Side-chain swaps in an antibody Fv against an Actinomycetes glyoxalase

Target glyoxalase: MAIGELHDVVFDCPDPDALAEFYRQLVGGEILDSDGHWTTLATPRGRVSFQRVDDYSPPKWPGQEHPQQIHLDVKVANLDESEPLVLELGATRLDGAPNGFRVYADPAGHPFCLVTS

Starting Fv: VH: EVQLVQSGAEVKKPGESLKISCKGSGYIYPLFAIGWVRQMPGKGLEWMGMIKLYNDKIYYSEKFKVQVTISADKSISTAYLQWSSLKASDTAMYYCARIYFIVTVYFDYWGQGTLVTVSS VL: DIVMTQTPLSLSVTPGQPASISCRSSQSLLKSSGNAPLHWYLQKPGQSPQLLIYEVSNRFSGVPDRFSGSGSGTDFTLKISRVEAEDVGVYYCMQMSFGSSTFGQGTKVEIK

In silico complex, binder last:
Amino acid sequence: MAIGELHDVVFDCPDPDALAEFYRQLVGGEILDSDGHWTTLATPRGRVSFQRVDDYSPPKWPGQEHPQQIHLDVKVANLDESEPLVLELGATRLDGAPNGFRVYADPAGHPFCLVTS
Amino acid sequence: EVQLVQSGAEVKKPGESLKISCKGSGYIYPLFAIGWVRQMPGKGLEWMGMIKLYNDKIYYSEKFKVQVTISADKSISTAYLQWSSLKASDTAMYYCARIYFIVTVYFDYWGQGTLVTVSS
Amino acid sequence: DIVMTQTPLSLSVTPGQPASISCRSSQSLLKSSGNAPLHWYLQKPGQSPQLLIYEVSNRFSGVPDRFSGSGSGTDFTLKISRVEAEDVGVYYCMQMSFGSSTFGQGTKVEIK
């Protein structure tokens, strides 16, 4: 029997409400609460939360100087059709994407991937 | 393309009310903030305040906090700046500008300005 | 509030010559990562302000490479390597944080 239940996956960011709105547009869901330091997005697949960090330092990708330690894979039907939509939301395409998925930075610099399966 | 289109010039008398508008297009409106900037005749730029469209929070410069009201109607992508009682010293050009709020914060696109003239 | 002080307030330049504008903040704009939240705008005669440089040294889209920014802490500089007729107007530095913003007084640039 597990000791507990997964409650949230939490992202550090400079503006929790801004990043929560980006992800709400990207993956859907409902903003549950916001207090200026913490915002929760309830998605169909679980809770994603956003924690304010003053003097925020985004991860750098690729490389190991300031690496990401975790990222999201976002399932889409078609990479070519989805790319202009995520760029319109404020994502940035990152260099070096291999075949079968594409790598982007969210507006706070967190890498995430679009995948098809 | 990103555009901010402001309402037309206004000529008013002291004590009258006024509401000017700033309509955004070409982007996903609730992802950003809208700021307001005053420029008195022959003078520099002054930040008045902003509304964050993703959470509806409003921030005012201390100078303008009791002088104006900032609001928005997201359903028509429009921000507003409003006076309940104009003074002659409110004569100025008023700009709206879109605020990019991610890792850094700056005005990236500006409206064309609304000239407000208040005279007796 | 953070006070932004520009020098000079007026600048008269022969076409093709360089120009330099200083901006000083009343308190440090340091970040532990990334560039300071210090930006430069140009207002050409009869026009809205336009962004030139964001975060000290990054040129905004469409801005010619004759414009450059530098500085840190409290002292920042905008340079124009070769002034052209279309560069006339008033240049403003601006600091912006998540709850406040201040502009410098402006520097008027004219052609001799």

The site on the glyoxalase combined acidic residues (Asp15, Asp17, Glu21, Asp55) with nonpolar ones (Pro14, Ala18, Phe22, Pro58, Leu89, Pro107, Ala108), mostly in loops and helices. All structures here were modeled and nothing was measured, so read every effect on binding as a prediction.

Antibody residues carry the prefix H: (heavy chain) or L: (light chain) and are numbered sequentially along each chain; target residues have no prefix. Each variant was made from the parent, meaning the best design up to that point.

1. H:Y54W enlarged an aromatic side chain in CDR-H2. The starting Fv could not be placed reliably on the target, so H:Tyr54 had no assignable contacts. The variant ranked lower and was set aside. Its placement was also uncertain, leaving no structural explanation.

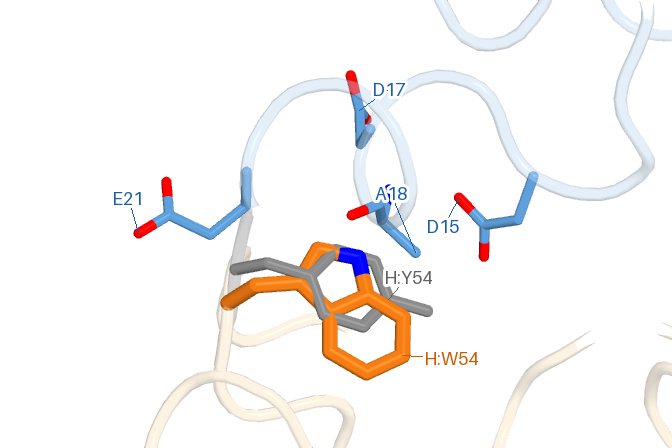
H:Y54W is shown with the old side chain in gray, the new one in orange, and target residues Asp15, Asp17, Ala18 and Glu21 in blue. Dashes in these pictures mark polar contacts in a single prediction; the text follows the consensus of the predictions, so the two can differ.

2. H:P30T replaced a CDR-H1 proline whose contacts were likewise unknown. The swap was predicted to boost binding, and this variant became the parent. H:Thr30 formed a hydrogen bond to Glu21 on a target helix. Threonine probably helped by offering the carboxylate a hydroxyl donor, though freeing the backbone from proline's ring may also have mattered.

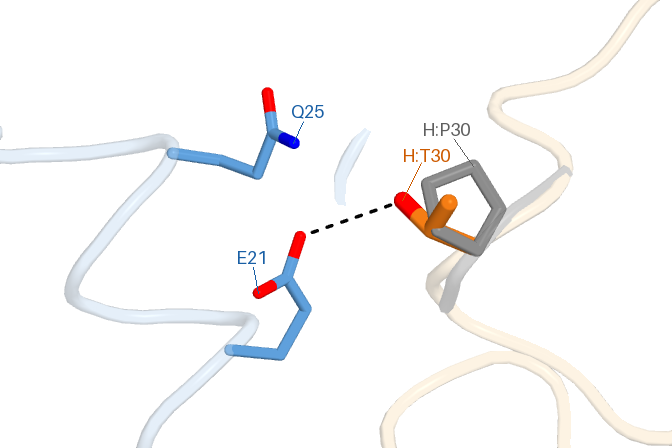
H:P30T is shown beside target residues Glu21 and Gln25.

3. L:G99E put an acidic side chain in CDR-L3, where glycine had made no lasting contact with the target. The variant ranked higher and was carried forward. L:Glu99 formed a salt bridge with Arg52, while L:Ser33 lost a hydrogen bond to Ser57. The new charge pair apparently outweighed that loss.

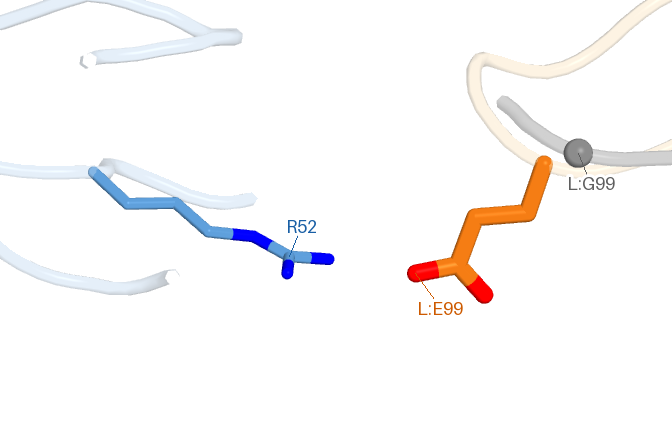
L:G99E is shown with target residue Arg52.

4. H:L31N exchanged a CDR-H1 leucine, which rested against Glu21 and Leu89, for a polar residue of similar size. The result was far inferior by the score, so leucine stayed. The model no longer settled on a binding position. An amide was probably a poor substitute for hydrocarbon next to Leu89, since burying it means stripping away its water.

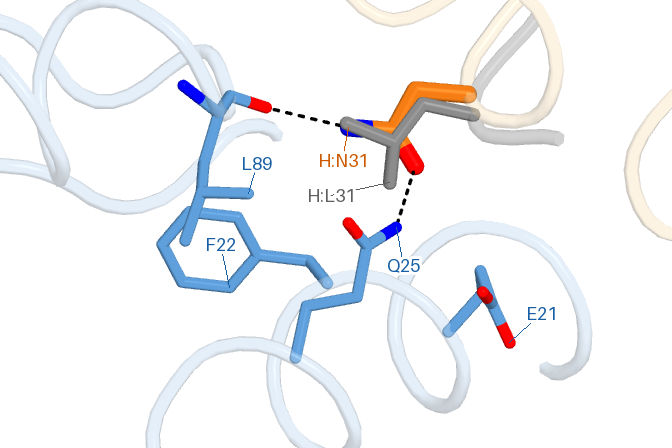
H:L31N appears among target residues Glu21, Phe22, Gln25 and Leu89.

5. H:I102G removed a CDR-H3 side chain that lay against Pro107. This variant ranked far higher and became the parent. H:Gly102 only grazed Pro14 and Pro107, but contacts shifted elsewhere. H:Ile28 traded Glu88 for Gln25, H:Leu31 also reached Gln25, and H:Tyr100 hydrogen-bonded to the backbone of Gly90. Less bulk, or glycine's greater backbone freedom, may have let the heavy-chain loops sit more closely on the target.

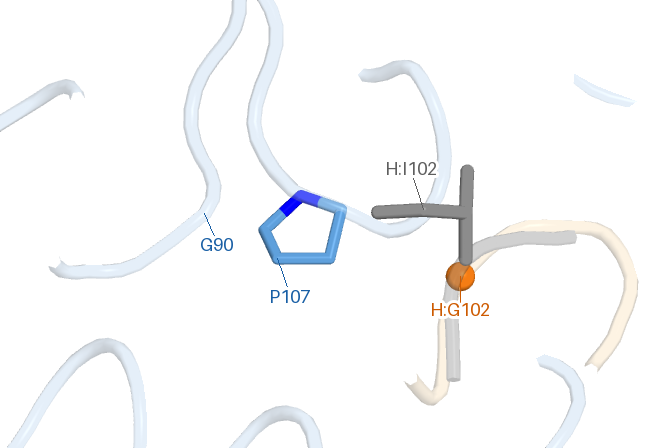
H:I102G is shown near target residues Gly90 and Pro107.

6. H:G26N added an amide side chain in CDR-H1, where glycine had just brushed Glu88. Predicted binding was essentially unchanged, and the parent was retained. H:Asn26 found no consistent partner, suggesting that this position lay too far out to contribute.

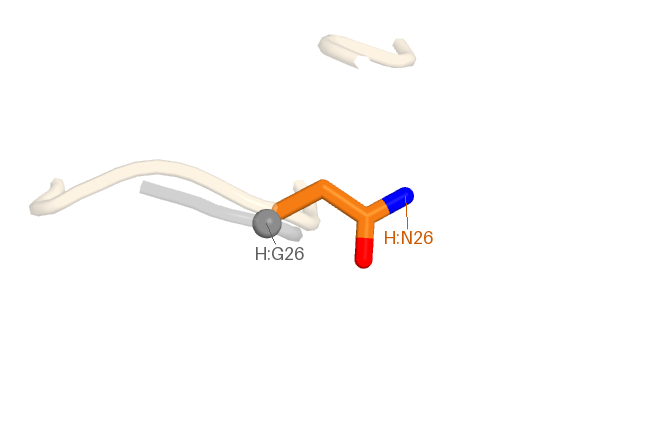
H:G26N is shown with no target residue close enough to be drawn.

7. L:K31H and L:F98K were made together. L:Lys31 in CDR-L1 had made glancing contact with Asp55, and L:Phe98 in CDR-L3 had leaned on Pro14 and Asp15. The pair was predicted to diminish binding, and neither swap was kept. L:His31 still only skimmed Asp55, while L:Lys98 made no stable contact, even with acidic Asp15. Lost aromatic packing was the likelier cause, although the swaps were not tested separately.

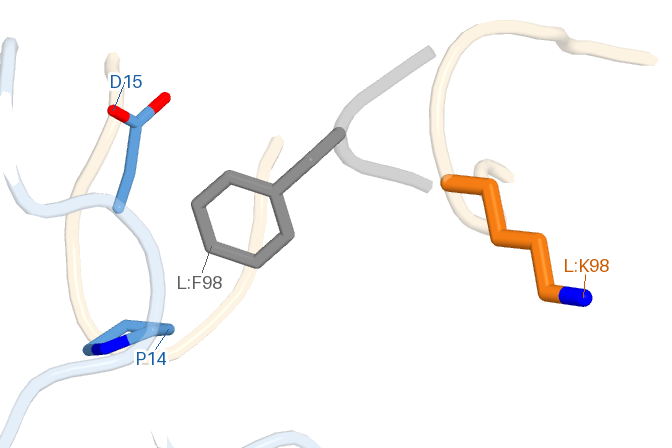
L:F98K is shown with target residues Pro14 and Asp15.

8. L:S33Y placed a large ring in CDR-L1, where serine had sat against Ser57. The variant ranked lower and was dropped. Yet L:Tyr33 touched Ser57, Lys60 and His66, and its backbone hydrogen-bonded to Ser57. L:Lys31 also gained a hydrogen bond to the backbone of Tyr56. These contacts did not explain the decline: a larger footprint need not improve a design.

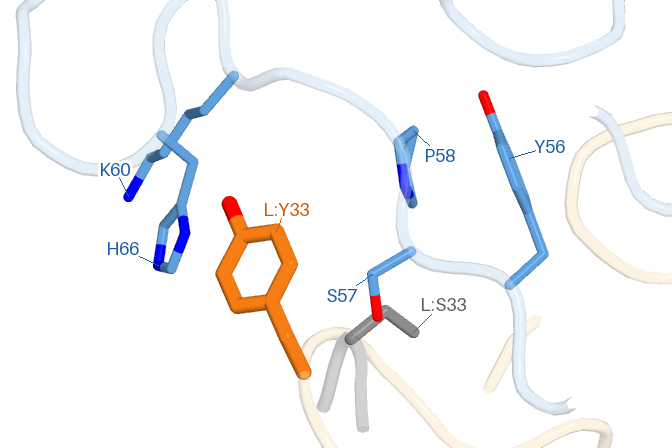
L:S33Y appears with target residues Tyr56, Ser57, Pro58, Lys60 and His66.

9. H:N55Y replaced a CDR-H2 asparagine that both touched and hydrogen-bonded to Asp17. By the score this variant was inferior, and the parent stood. H:Tyr55 bonded to the backbone of Asp17 and lay against Asp17, Ile31 and Ser34, while H:Lys52 gained a salt bridge to Asp17. However, H:Tyr54 shifted toward Arg24 and Ile31, giving up its hydrogen bond to Asp15 and its packing against Asp15 and Asp17. Disturbing that neighbor may have cost more than the new contacts returned.

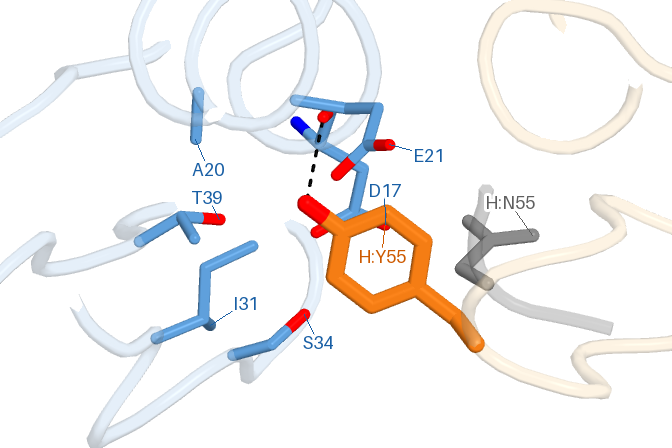
H:N55Y is shown with target residues Asp17, Ala20, Glu21, Ile31, Ser34 and Thr39.

10. H:N55H put a smaller ring in place of the same Asp17-bonded asparagine. It was predicted to diminish binding sharply and was not kept. H:His55 still touched Asp17 but made no hydrogen bond. Both rings seemed to suit this spot less well than the compact amide, and histidine may have fared worse because it lacked tyrosine's compensating contacts.

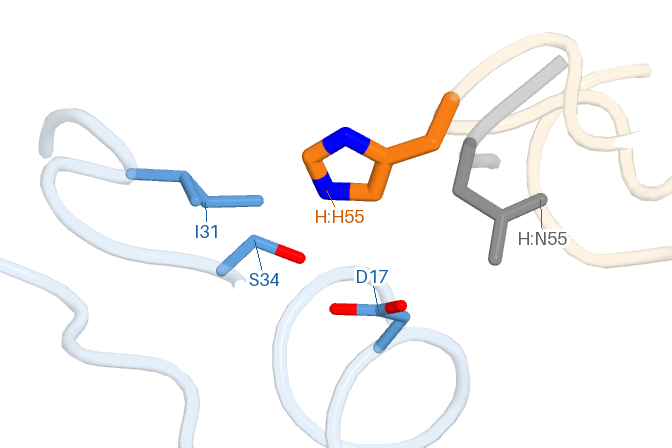
H:N55H is shown beside target residues Asp17, Ile31 and Ser34.

11. H:Y54V shortened a side chain that, in this parent, hydrogen-bonded to Asp15 and spread across Asp15, Asp17, Ala18 and Glu21. The variant ranked lower, so tyrosine remained. H:Val54 reached only Asp17 and Glu21, and H:Asn55 lost its packing against Asp17. H:Lys57 gained a salt bridge to Asp17, and H:Phe101 settled against Asp15 and Ala18, but these apparently could not replace tyrosine's ring and hydroxyl.

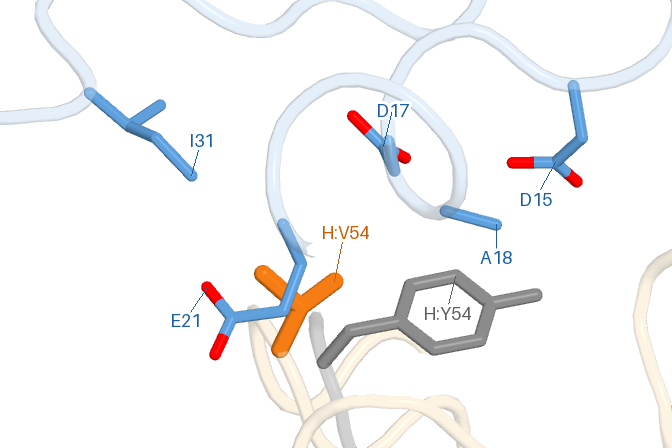
H:Y54V appears among target residues Asp15, Asp17, Ala18, Glu21 and Ile31.

12. H:V103I lengthened a CDR-H3 valine that nestled against Pro58 and Ala108 and shared a backbone-to-backbone hydrogen bond with Pro107. The variant ranked about level with the parent, which was retained. H:Ile103 made the same contacts, so the extra carbon seemed to be tolerated without adding anything.

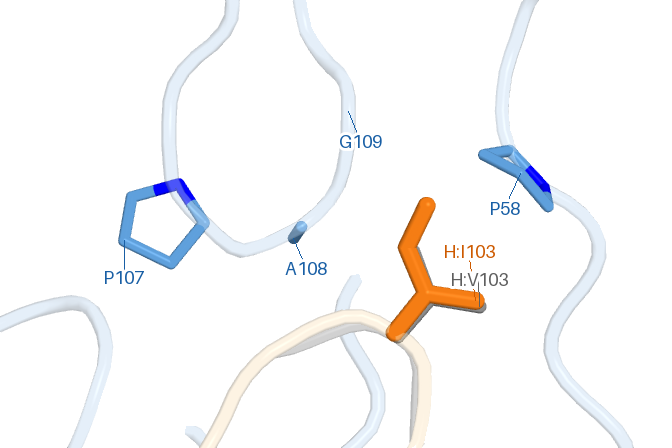
H:V103I is shown with target residues Pro58, Pro107, Ala108 and Gly109.

13. H:F101Y was paired with L:S32F. H:Phe101 in CDR-H3 had lightly touched Asp15, Ala18 and Pro107, while L:Ser32 in CDR-L1 had hydrogen-bonded to Asp55 through both backbone and side chain. The combination ranked far lower and was discarded. H:Tyr101 kept the same faint contacts, whereas L:Phe32 lay against Asp55 without either bond. Covering a carboxylate with a nonpolar ring was a plausible cause, though a cost from H:F101Y could not be excluded.

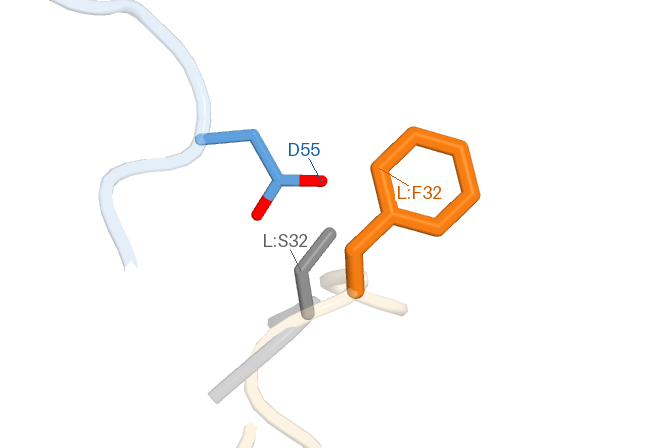
L:S32F is shown next to target residue Asp55.

14. L:S32T added a methyl group to that same serine, the hydrogen-bonding partner of Asp55. The score hardly moved, and serine stayed. L:Thr32 preserved the backbone and side-chain bonds, consistent with a small hydroxyl-bearing residue being what suited this position.

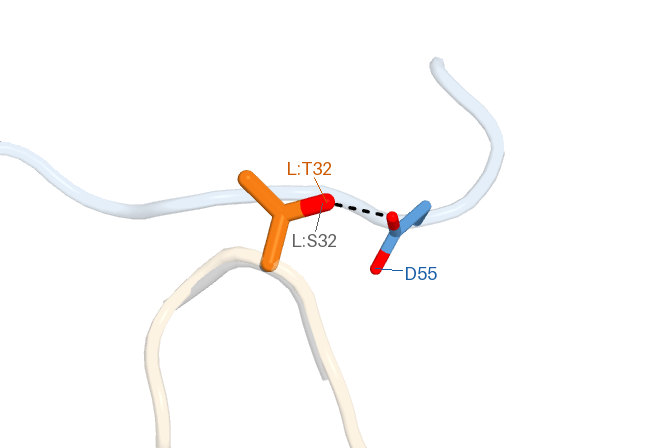
L:S32T is shown next to target residue Asp55.

15. H:Y100F and H:F101V altered adjacent CDR-H3 residues. H:Tyr100 had hydrogen-bonded to the backbone of Gly90, and H:Phe101 had only skimmed Asp15, Ala18 and Pro107. The variant was superior by the score, and both swaps entered the parent. H:Phe100 lost the bond and merely brushed Gly90 and Pro107, while H:Val101 packed against Asp15 and Ala18. A closer fit of the smaller residue may have helped, but the gain could be assigned only to the pair.

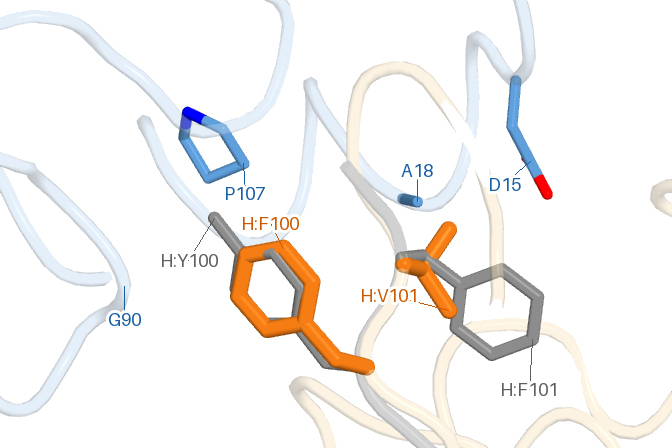
H:Y100F and H:F101V appear with target residues Asp15, Ala18, Gly90 and Pro107.

16. H:Y54R offered a positive charge in place of the tyrosine that bonded to Asp15 and covered Asp15, Asp17, Ala18 and Glu21. The swap was predicted to diminish binding greatly, and the parent was kept. The variant could not be positioned with confidence, so its contacts were unknown. Despite the acidic surroundings, tyrosine's particular shape and hydroxyl probably mattered more than an opposite charge.

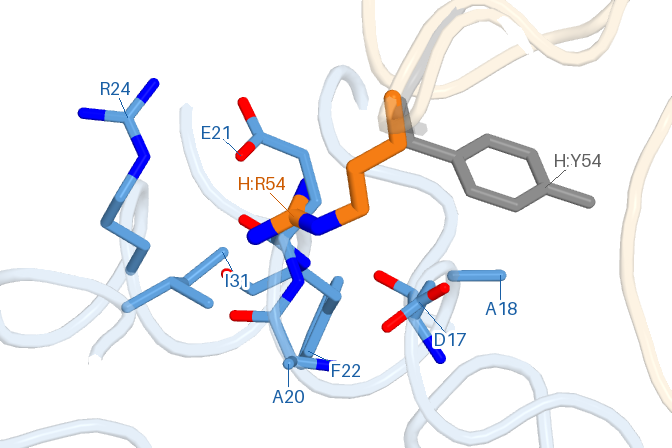
H:Y54R is laid onto the parent's pose, with target residues Asp17, Ala18, Ala20, Glu21, Phe22, Arg24 and Ile31.

The best design overall was variant 15, carrying H:P30T, H:Y100F, H:F101V, H:I102G and L:G99E. It ranked far higher than the starting Fv, and its interface was predicted with confidence.

Final Fv: VH: EVQLVQSGAEVKKPGESLKISCKGSGYIYTLFAIGWVRQMPGKGLEWMGMIKLYNDKIYYSEKFKVQVTISADKSISTAYLQWSSLKASDTAMYYCARIFVGVTVYFDYWGQGTLVTVSS VL: DIVMTQTPLSLSVTPGQPASISCRSSQSLLKSSGNAPLHWYLQKPGQSPQLLIYEVSNRFSGVPDRFSGSGSGTDFTLKISRVEAEDVGVYYCMQMSFESSTFGQGTKVEIK

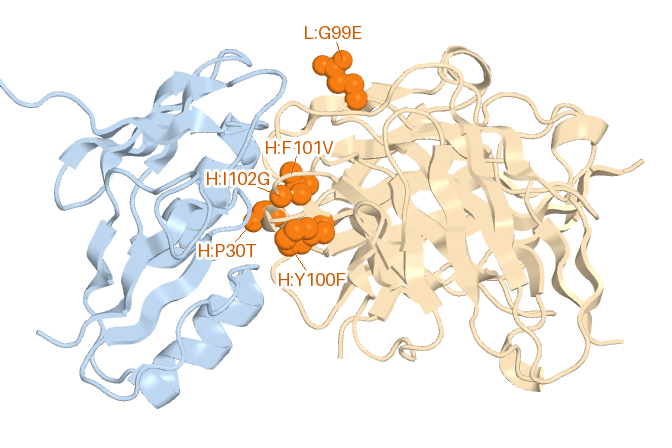
The final complex is shown with the target in pale blue, the Fv in pale orange, and side chains that differ from the start as orange spheres.

Along the target helix bearing Glu21, the predictions favored a hydrogen-bond donor flanked by aliphatic residues. H:Thr30 bonded to Glu21, H:Ile28 met Gln25, and H:Leu31 covered Glu21, Phe22, Gln25 and Leu89. Around Asp15 and Asp17, they favored H:Tyr54 and the compact amide of H:Asn55, accompanied by a salt bridge from H:Lys52 to Asp15 and the ring of L:Phe98 against Pro14 and Asp15.

In CDR-H3, the preferred arrangement was H:Phe100 together with H:Val101, then H:Gly102, then valine or isoleucine at H:103 against Pro58 and Ala108. In the light chain, serine or threonine at L:32 suited Asp55, and the small L:Ser33 suited Ser57. L:Glu99 was favored when introduced, although its salt bridge to Arg52 was not among the final contacts.

The predictions argued against a polar amide at H:31, a bulky residue at H:102, rings at H:55 or L:33, and tryptophan, valine or arginine at H:54. Phenylalanine at L:32 and lysine at L:98 were also suspect, though each was tested only in a pair. On this acidic surface, modeled binding was better served by well-placed hydrogen-bond donors and snug nonpolar packing than by added size or positive charge.